# Nanobody swaps against a Mesorhizobium DUF2185 domain-containing protein

The target was a DUF2185 domain-containing protein from Mesorhizobium.

Target sequence: MTAGDPDWLFDDPPNMAVFTIHQIIKGEHIVDYVAHDGDDGAWQFLNRTVDFKMADAMLVGLSEMVKLDSSLRELWDLPYGWCAWRDGKDQPWHRAVKEPKEE

Starting nanobody: QGQLVESGGGLVQPGGSLRLSCADAGSMFNFLILGWYRQAPGKERELVARIYLDGLIQYADFVKGRFTISRDNAKSTLYLQMNSLKPEDTAMYYCAKKVWESSLTTKTYWGQGTRVTVSA

Co-folded model of the target and the binder:
């Protein structure tokens, strides 16, 4: 018998730690910006209108983000170094290579 | 910003131990990820161990309980205790810190690395 969630599309495991902000977890803002960082594969689930700071940072499981907003499943194949954004809840995701950062 | 300086590498026999240190001249408390990575000649850099902002620790599968990551906040220092070292652990070891530089912009600061050589 195969164990696991047959609907899980991400290459990353469901319990992978990912970054967000408490404003999103509390339901005050939607996720409208997602980054899949090119240097370490970290996922960030953010909102472009919130002026968030390090103090707002939260670490959650990837599956918990998907439970919060199932539309995030569409981004299962977002490549390393890419970002995605949308203009509102239930609006289509747009994707682009994230601007290079100095390391 | 952040200046990361690794130390503690060296030559050691198989089965031996080393303790790597990473000093951070900036803020050790202001990070999304703080961790150790390694790169052997001809290979890509790979995760060894990392600490997330909430204290959650992740080790690469190859560590198998041999290494321990820790930090001393009073000294702004990150450590990697490496026990039961194997020739396969031979690599440059790098310390890295990931932060939000601004709202949607992240940056990873890397140290210069410290060499670990495990050979008879």
């Amino acid at each position: 018998m195969t164990a696991g969630d047959p609907d899980w599309l991400f290459d990353d495991p469901p319990n992978m730690a990912v970054f967000t902000i408490h404003q999103i977890i509390k339901g005050e803002h939607i996720v409208d910006y997602v980054a899949h960082d090119g240097d370490d594969g970290a996922w960030q689930f953010l909102n472009r209108t919130v002026d968030f700071k390090m103090a707002d940072a939260m670490l959650v499981g990837l599956s918990e983000m998907v439970k919060l907003d199932s539309s995030l499943r569409e981004l299962w194949d977002l490549p390393y170094g890419w970002c995605a954004w949308r203009d509102g809840k239930d609006q289509p995701w747009h994707r682009a290579v994230k601007e290079p950062k100095e390391e | 910003q952040g200046q990361l300086v690794e130390s503690g590498g060296g030559l050691v026999q198989p089965g031996g131990s080393l303790r790597l240190s990473c000093a951070d001249a900036g803020s050790m408390f202001n990070f999304l990820i703080l961790g150790w990575y390694r790169q052997a000649p001809g290979k890509e850099r790979e995760l060894v161990a990392r600490i997330y902002l909430d204290g959650l620790i992740q080790y690469a599968d190859f560590v198998k309980g041999r290494f321990t990551i820790s930090r001393d906040n009073a000294k702004s220092t990150l450590y990697l205790q490496m026990n039961s070292l194997k020739p396969e652990d031979t690599a440059m070891y790098y310390c890295a810190k990931k932060v939000w530089e601004s709202s949607l912009t992240t940056k990873t600061y890397w140290g210069q690395g410290t060499r670990v050589t495990v050979s008879a």

Every effect reported here was computed from a predicted structure, so neither the structures nor the outcomes were measured.

## Round 1: Lys107 to Thr

Predicted binding by the Lys107 to Thr variant resembled that of the baseline, the starting nanobody (numbering is sequential along each chain). Neither side chain at this CDR3 position kept a steady hold on the target. A hydrogen bond from binder Trp110 to target Glu103 disappeared at no evident cost. The baseline kept its lysine.

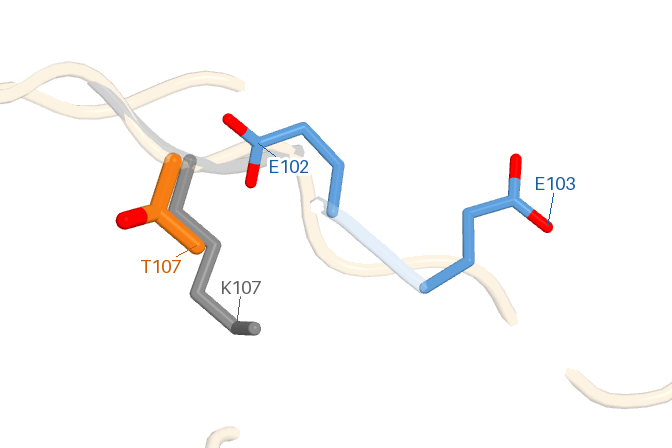
Binder Lys107 (gray) to Thr (orange), with target Glu102 and Glu103 in blue. These views use one predicted model apiece and draw its polar contacts as dashes; a bond that most other predictions lack is treated as absent in the text.

## Round 2: Trp100 to Ile

The binder with Trp100 to Ile was predicted to underperform the baseline by a wide margin. This CDR3 tryptophan had rested among target Ile21, Leu46, Phe52, Lys53, Met54 and Ala57 while hydrogen bonding to target Gln44. With isoleucine, the binder could not be placed reliably. A small branched side chain probably could not fill that broad, mostly hydrophobic site, so Trp100 stayed.

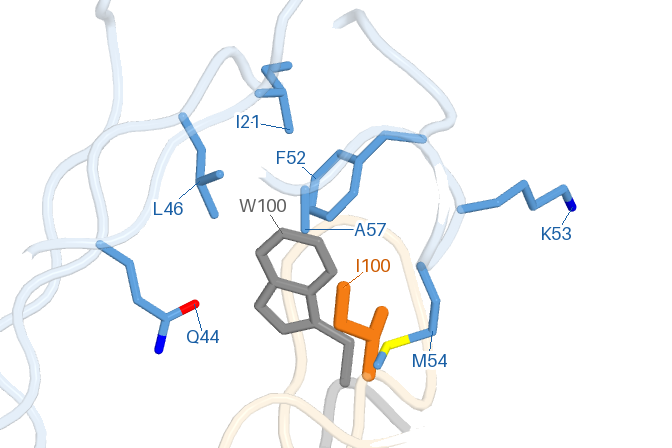
Binder Trp100 to Ile, with target residues including Ile21, Gln44, Leu46 and Phe52.

## Round 3: Phe29 to Thr

Let's talk about Phe29 to Thr. It left predicted binding about where it was and was not kept. This CDR1 position made no lasting target contact with either residue, which may be why losing a large ring mattered so little. The bond between binder Trp110 and target Glu103 again went missing without apparent harm.

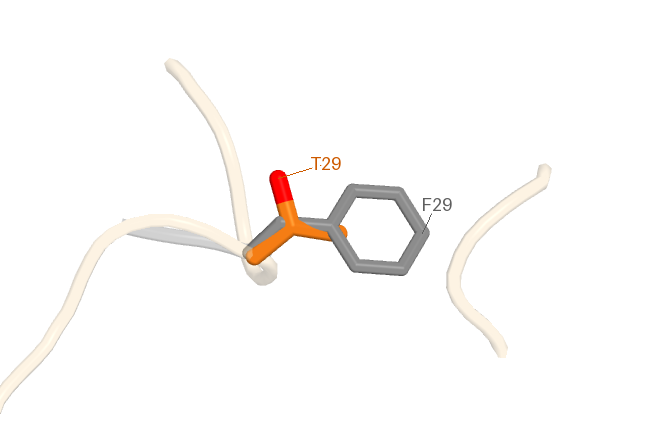
Binder Phe29 to Thr, with no target residue near enough to draw.

## Round 4: Leu53 to Trp

Leu53 to Trp was evaluated for its effect on predicted binding, and the call was unfavorable. The CDR2 leucine had touched target Phe19 and Ala57, and tryptophan also reached target Met54, Met58 and Leu59. Elsewhere, binder Tyr37 picked up target Asp40, but binder Asp54, Trp100 and Leu104 lost touch with target Leu59, Ile21 and Phe52, respectively. The bulky ring may have gained its local contacts by unsettling the wider fit. Leucine stayed.

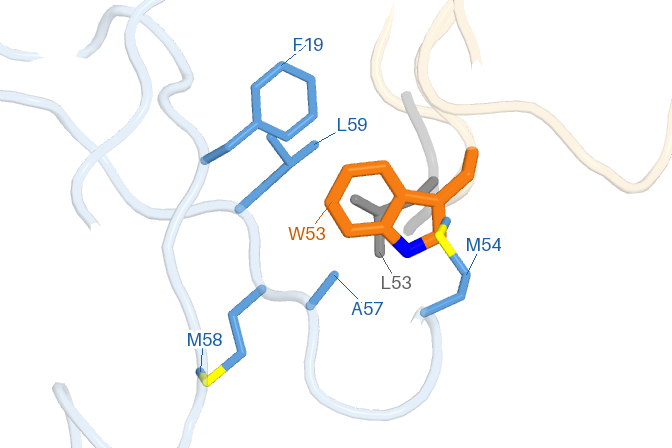
Binder Leu53 to Trp, with target Phe19, Met54, Ala57, Met58 and Leu59.

## Round 5: Trp100 to Leu

Modelled binding by the Trp100 to Leu variant trailed far behind that of the baseline, and the swap was dropped. No dependable arrangement of the complex emerged. Leucine is hydrophobic, but it lacks both the flat face that had met target Leu46, Phe52 and Met54 and a polar group for target Gln44. Greasiness alone was apparently not enough.

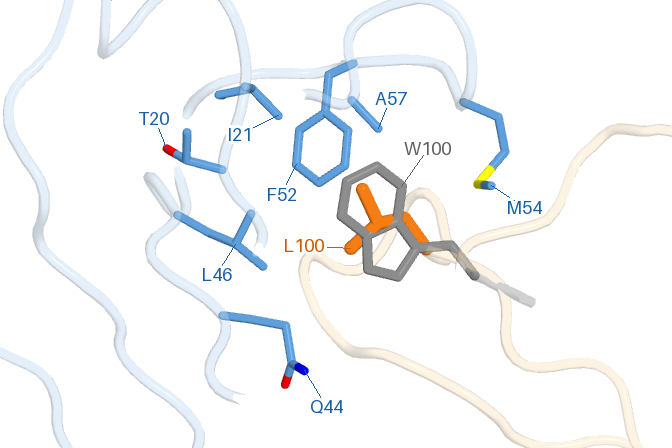
Binder Trp100 to Leu, with target residues including Gln44, Leu46, Phe52 and Met54.

## Round 6: Trp100 to Met and Ser103 to Tyr

The binder with Trp100 to Met and Ser103 to Tyr was predicted to fall far short of the baseline. Both original CDR3 residues had contacted target Phe52, and the variant's position on the target was uncertain. Given the earlier rounds, losing the ring at position 100 was the likelier cause, though the tyrosine's effect could not be separated out. Neither swap was kept.

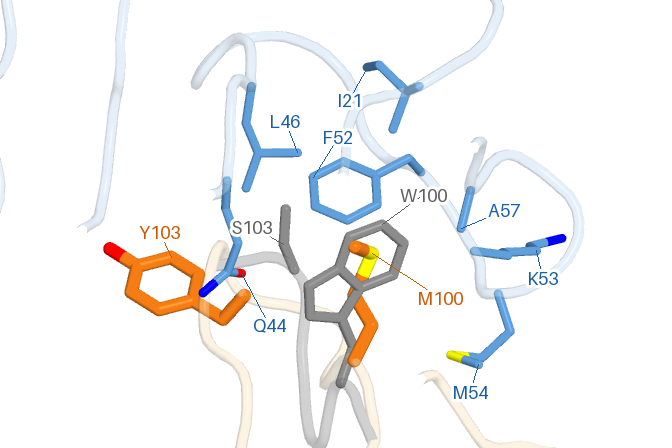
Binder Trp100 to Met and Ser103 to Tyr, with target residues including Gln44, Phe52 and Met54.

## Round 7: Trp100 to Tyr and Ser103 to Glu

Consider Trp100 to Tyr together with Ser103 to Glu. The pair hardly changed predicted binding, so the baseline stood. Binder Tyr100 kept a hydrogen bond to target Gln44 and lay against it and target Leu46, Phe52 and Met54. That suggested an aromatic ring with a polar group could do much of tryptophan's job.

Binder Glu103 gave up serine's contact with target Phe52 and put a negative charge near target Asp51. Binder Leu104 also lost target Phe52, and binder Trp110 lost its bond to the target's own Glu103. A gain from one swap could have masked a loss from the other.

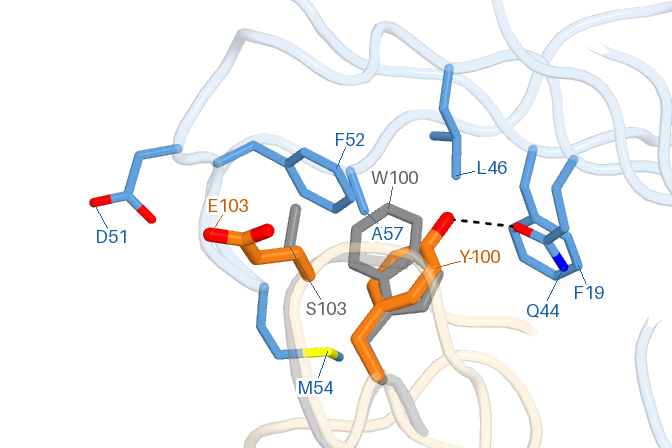
Binder Trp100 to Tyr and Ser103 to Glu, with target residues including Gln44, Leu46, Asp51 and Phe52.

## Round 8: Lys98 to Asn

Lys98 to Asn was assessed, and its computed effect on binding was strongly unfavorable. The CDR3 lysine had formed salt bridges with target Asp37, Asp39 and Asp40. With asparagine there was no trustworthy placement of the binder, plausibly because a short, neutral side chain could neither reach into this acidic cluster nor offset its charge. Lysine stayed.

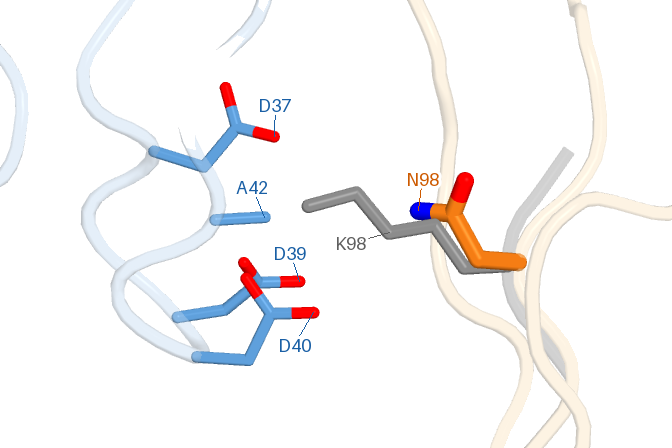
Binder Lys98 to Asn, overlaid on the baseline's pose, with target Asp37, Asp39, Asp40 and Ala42.

## Round 9: Asp54 to Ser and Ser103 to Pro

Predicted binding by the variant with Asp54 to Ser and Ser103 to Pro surpassed that of the baseline, and both swaps were carried forward. Their partners did not change: position 54 in CDR2 still touched target Leu59, and position 103 in CDR3 still touched target Phe52. Serine may have suited a hydrophobic neighbor better than a charged aspartate did, and proline may have stiffened the loop while offering a nonpolar ring. Neither swap could be credited alone.

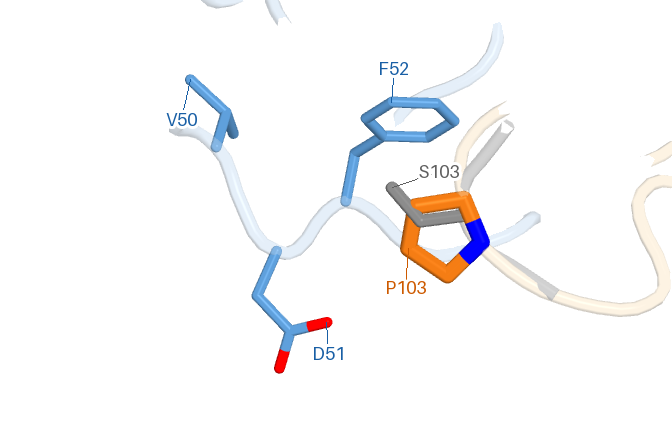
Binder Ser103 to Pro, with target Val50, Asp51 and Phe52.

## Round 10: Lys107 to His

The binder with Lys107 to His was expected to bind less well than the new baseline, and the swap was discarded. Neither residue engaged the target consistently, so the contacts did not explain the drop. Loss of charge alone was a weak explanation, since neutral threonine had been tolerated here in the starting design.

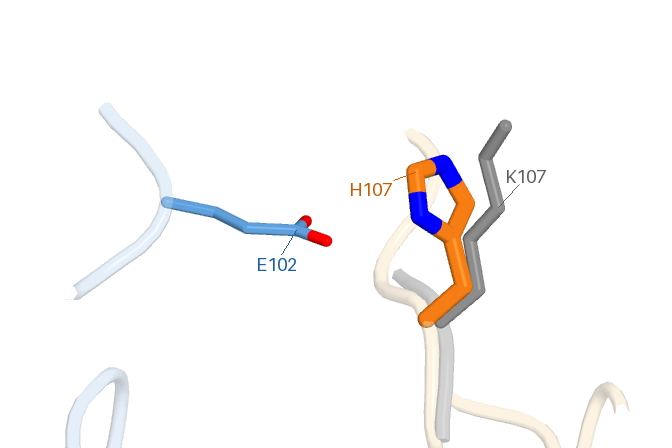
Binder Lys107 to His, with target Glu102.

## Round 11: Tyr52 to Arg

Let's look at Tyr52 to Arg. It hurt predicted binding badly and was not kept. The CDR2 tyrosine had covered target Ala17, Phe19 and Leu59, a nonpolar patch on the target's strands, whereas the arginine variant gave no well-defined complex. A flexible, charged side chain was probably a poor substitute for a ring on that surface.

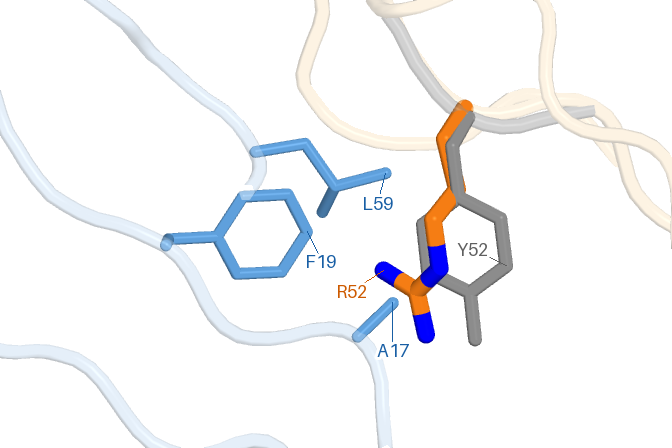
Binder Tyr52 to Arg, overlaid on the baseline's pose, with target Ala17, Phe19 and Leu59.

## Round 12: Asn30 to Asp

Asn30 to Asp was evaluated for its effect on modelled binding, and the call was favorable, so it joined the baseline. This CDR1 position leaned on target Met54 before and after, while binder Pro103 gained a contact with target Asp51. The swap added a negative charge with little change in shape, but no salt bridge appeared. A subtle shift in seating was possible, though the local contacts did not explain the gain.

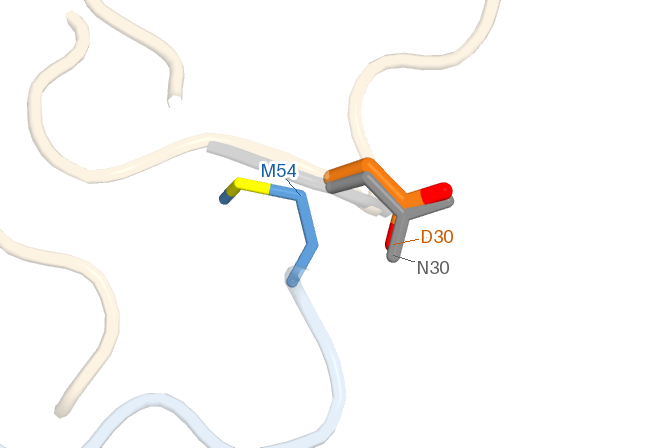
Binder Asn30 to Asp, with target Met54.

## Round 13: Thr106 to His

Computed binding by the Thr106 to His variant fell far below that of the baseline. The CDR3 threonine had only grazed target Gln44, and histidine sat more fully against it. Meanwhile, binder Asp30 lost target Met54 and binder Pro103 lost target Asp51. The larger ring may have crowded the spot where binder Trp100 bonded to that same glutamine, nudging the binder aside. Threonine stayed.

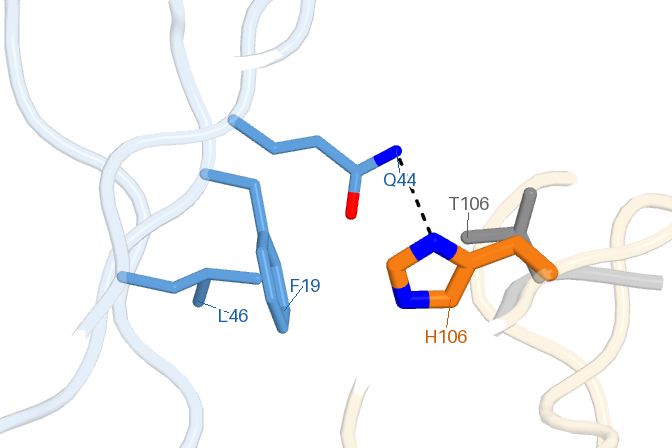
Binder Thr106 to His, with target Phe19, Gln44 and Leu46.

## Round 14: Thr105 to Ile

The binder with Thr105 to Ile was predicted to outbind the baseline and took its place. Neither residue at this CDR3 position had a stable target contact, but neighboring binder Thr106 gained a hydrogen bond to target Gln44. The benefit was therefore probably indirect, with isoleucine favoring a loop shape that aimed its neighbor better.

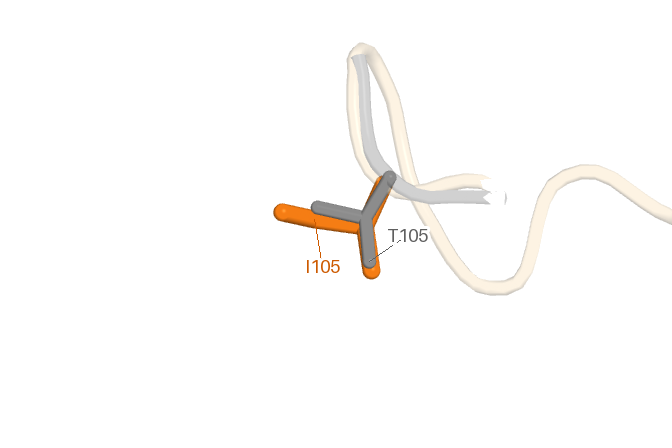
Binder Thr105 to Ile, with no target residue near enough to draw.

## Round 15: Leu32 to Val

Now take Leu32 to Val. It sharply weakened predicted binding and was dropped. The CDR1 leucine had spanned target Phe19 and Met54, and with valine the binder had no reliable docking position. Valine is similarly hydrophobic but one carbon smaller and branched nearer the backbone, so it may have lacked the necessary reach.

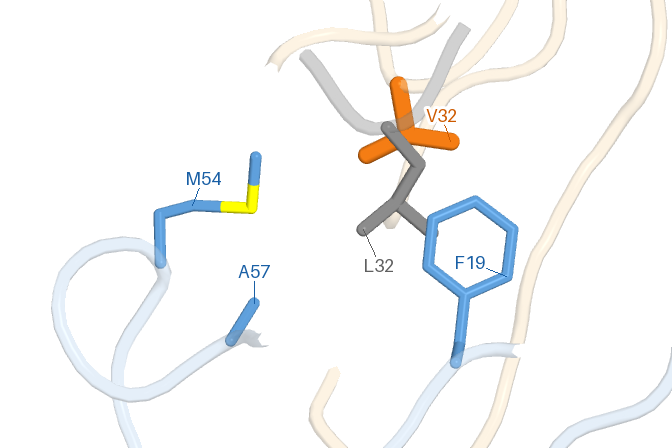
Binder Leu32 to Val, with target Phe19, Met54 and Ala57.

## Round 16: Trp100 to Val and Thr106 to Ser

Trp100 to Val and Thr106 to Ser were evaluated together, and the predicted effect on binding was very unfavorable. Both original residues had hydrogen bonded to target Gln44, and the variant was too uncertainly placed to assign contacts. Serine retained a hydroxyl while valine gave up the whole ring, making valine the likelier culprit, though this pair could not establish that. Neither was kept.

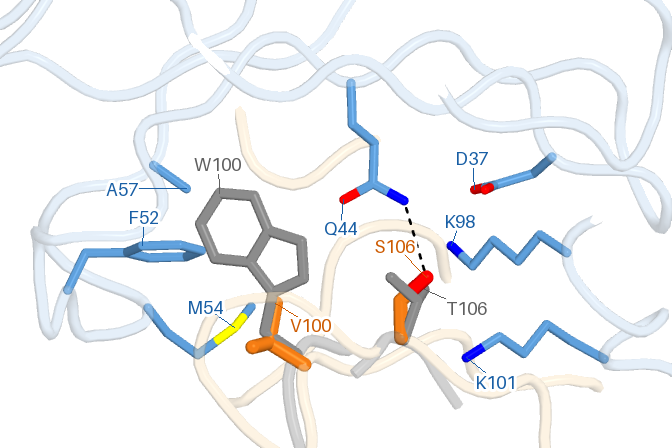
Binder Trp100 to Val and Thr106 to Ser, with target residues including Gln44, Phe52, Met54 and Ala57.

## Round 17: Val99 to Trp

Expected binding by the Val99 to Trp variant lagged far behind that of the baseline. The CDR3 valine had merely brushed target Met54, and tryptophan yielded no convincing complex. A light contact need not mean spare room: so much bulk between binder Lys98 and Trp100 may have displaced those anchors. Valine stayed.

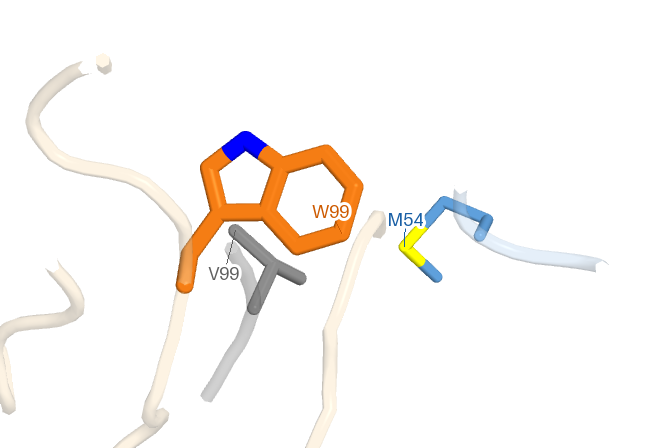
Binder Val99 to Trp, with target Met54.

## Round 18: Trp100 to Val

The binder with Trp100 to Val alone was predicted to underperform the baseline severely, and it was set aside. Without the ring that had nestled among target Ile21, Leu46, Phe52, Met54 and Ala57, the complex was again poorly defined. Valine was thus sufficient for a loss like that in round 16, leaving the effect of Thr106 to Ser unknown.

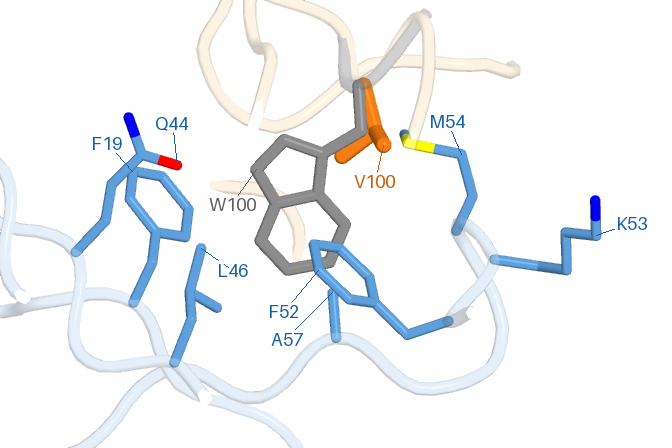
Binder Trp100 to Val, with target residues including Gln44, Leu46, Phe52 and Met54.

## Round 19: Pro103 to Trp and Leu104 to Phe

Let's turn to Pro103 to Trp with Leu104 to Phe. Together these CDR3 swaps hurt predicted binding greatly, and neither was kept. Binder Trp103 retained proline's contacts with target Asp51 and Phe52, reached target Arg48 and hydrogen bonded to the backbone of target Val50. Binder Phe104 kept target Tyr33, Arg48 and Phe52 but lost target Leu46. The added contacts may not have made up for proline's rigidity or leucine's fit, and the blame could not be divided.

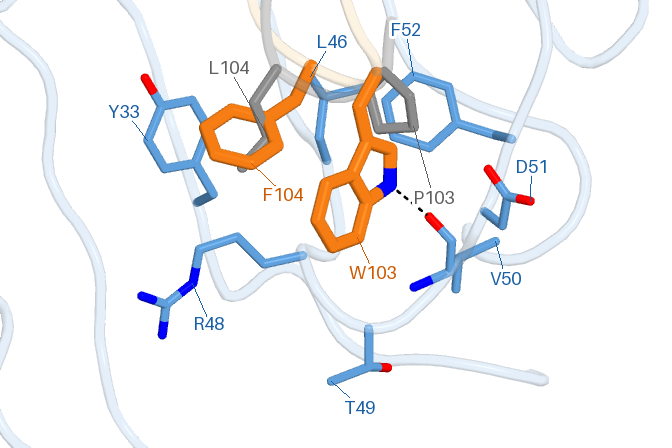
Binder Pro103 to Trp and Leu104 to Phe, with target residues including Tyr33, Leu46, Arg48, Val50 and Phe52.

## The best design and what the predictions favored

The best design was the baseline from round 14, carrying Asn30 to Asp, Asp54 to Ser, Ser103 to Pro and Thr105 to Ile. Its predicted binding was far better than the starting nanobody's, and its interface was modelled with confidence.

Final sequence: QGQLVESGGGLVQPGGSLRLSCADAGSMFDFLILGWYRQAPGKERELVARIYLSGLIQYADFVKGRFTISRDNAKSTLYLQMNSLKPEDTAMYYCAKKVWESPLITKTYWGQGTRVTVSA

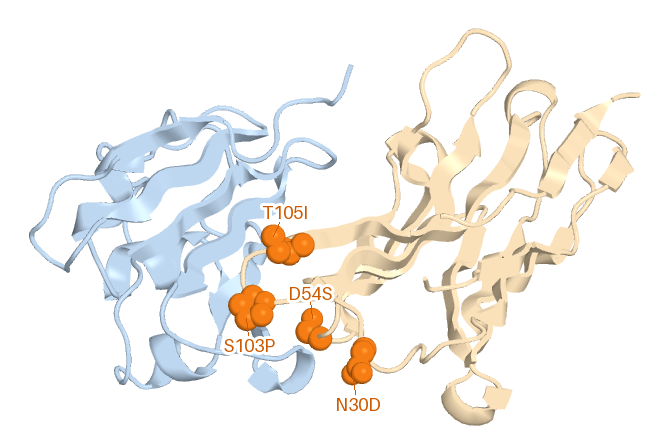
The whole final complex, with the target pale blue, the binder pale orange and the side chains changed from the start as orange spheres.

In CDR3, the predictions favored a long, positive side chain at binder position 98, where lysine faced target Asp37, Asp39 and Asp40, supported by a hydrogen bond from binder Thr108 to target Asp39. At binder position 100 they favored an aromatic ring able to sit among target Leu46, Phe52 and Met54 and bond to target Gln44. Tryptophan did this, tyrosine was tolerated in a paired swap, and every variant with a nonaromatic replacement fared far worse.

In CDR1 and CDR2, they favored closely fitted hydrophobic cover for target Phe19, Met54 and Leu59. That meant keeping binder Leu32, Tyr52 and Leu53, alongside the untested Ile33 and Leu56. The predicted gains came from modest changes around this core: binder Asp30, Ser54 together with Pro103, and Ile105, which seemed to help Thr106 bond to target Gln44.

The predictions argued against shortening binder Leu32, putting arginine in place of Tyr52, or adding bulky rings at binder positions 53, 99 and 106, or at 103 and 104 together. Larger side chains sometimes touched more of the target and still lowered predicted binding.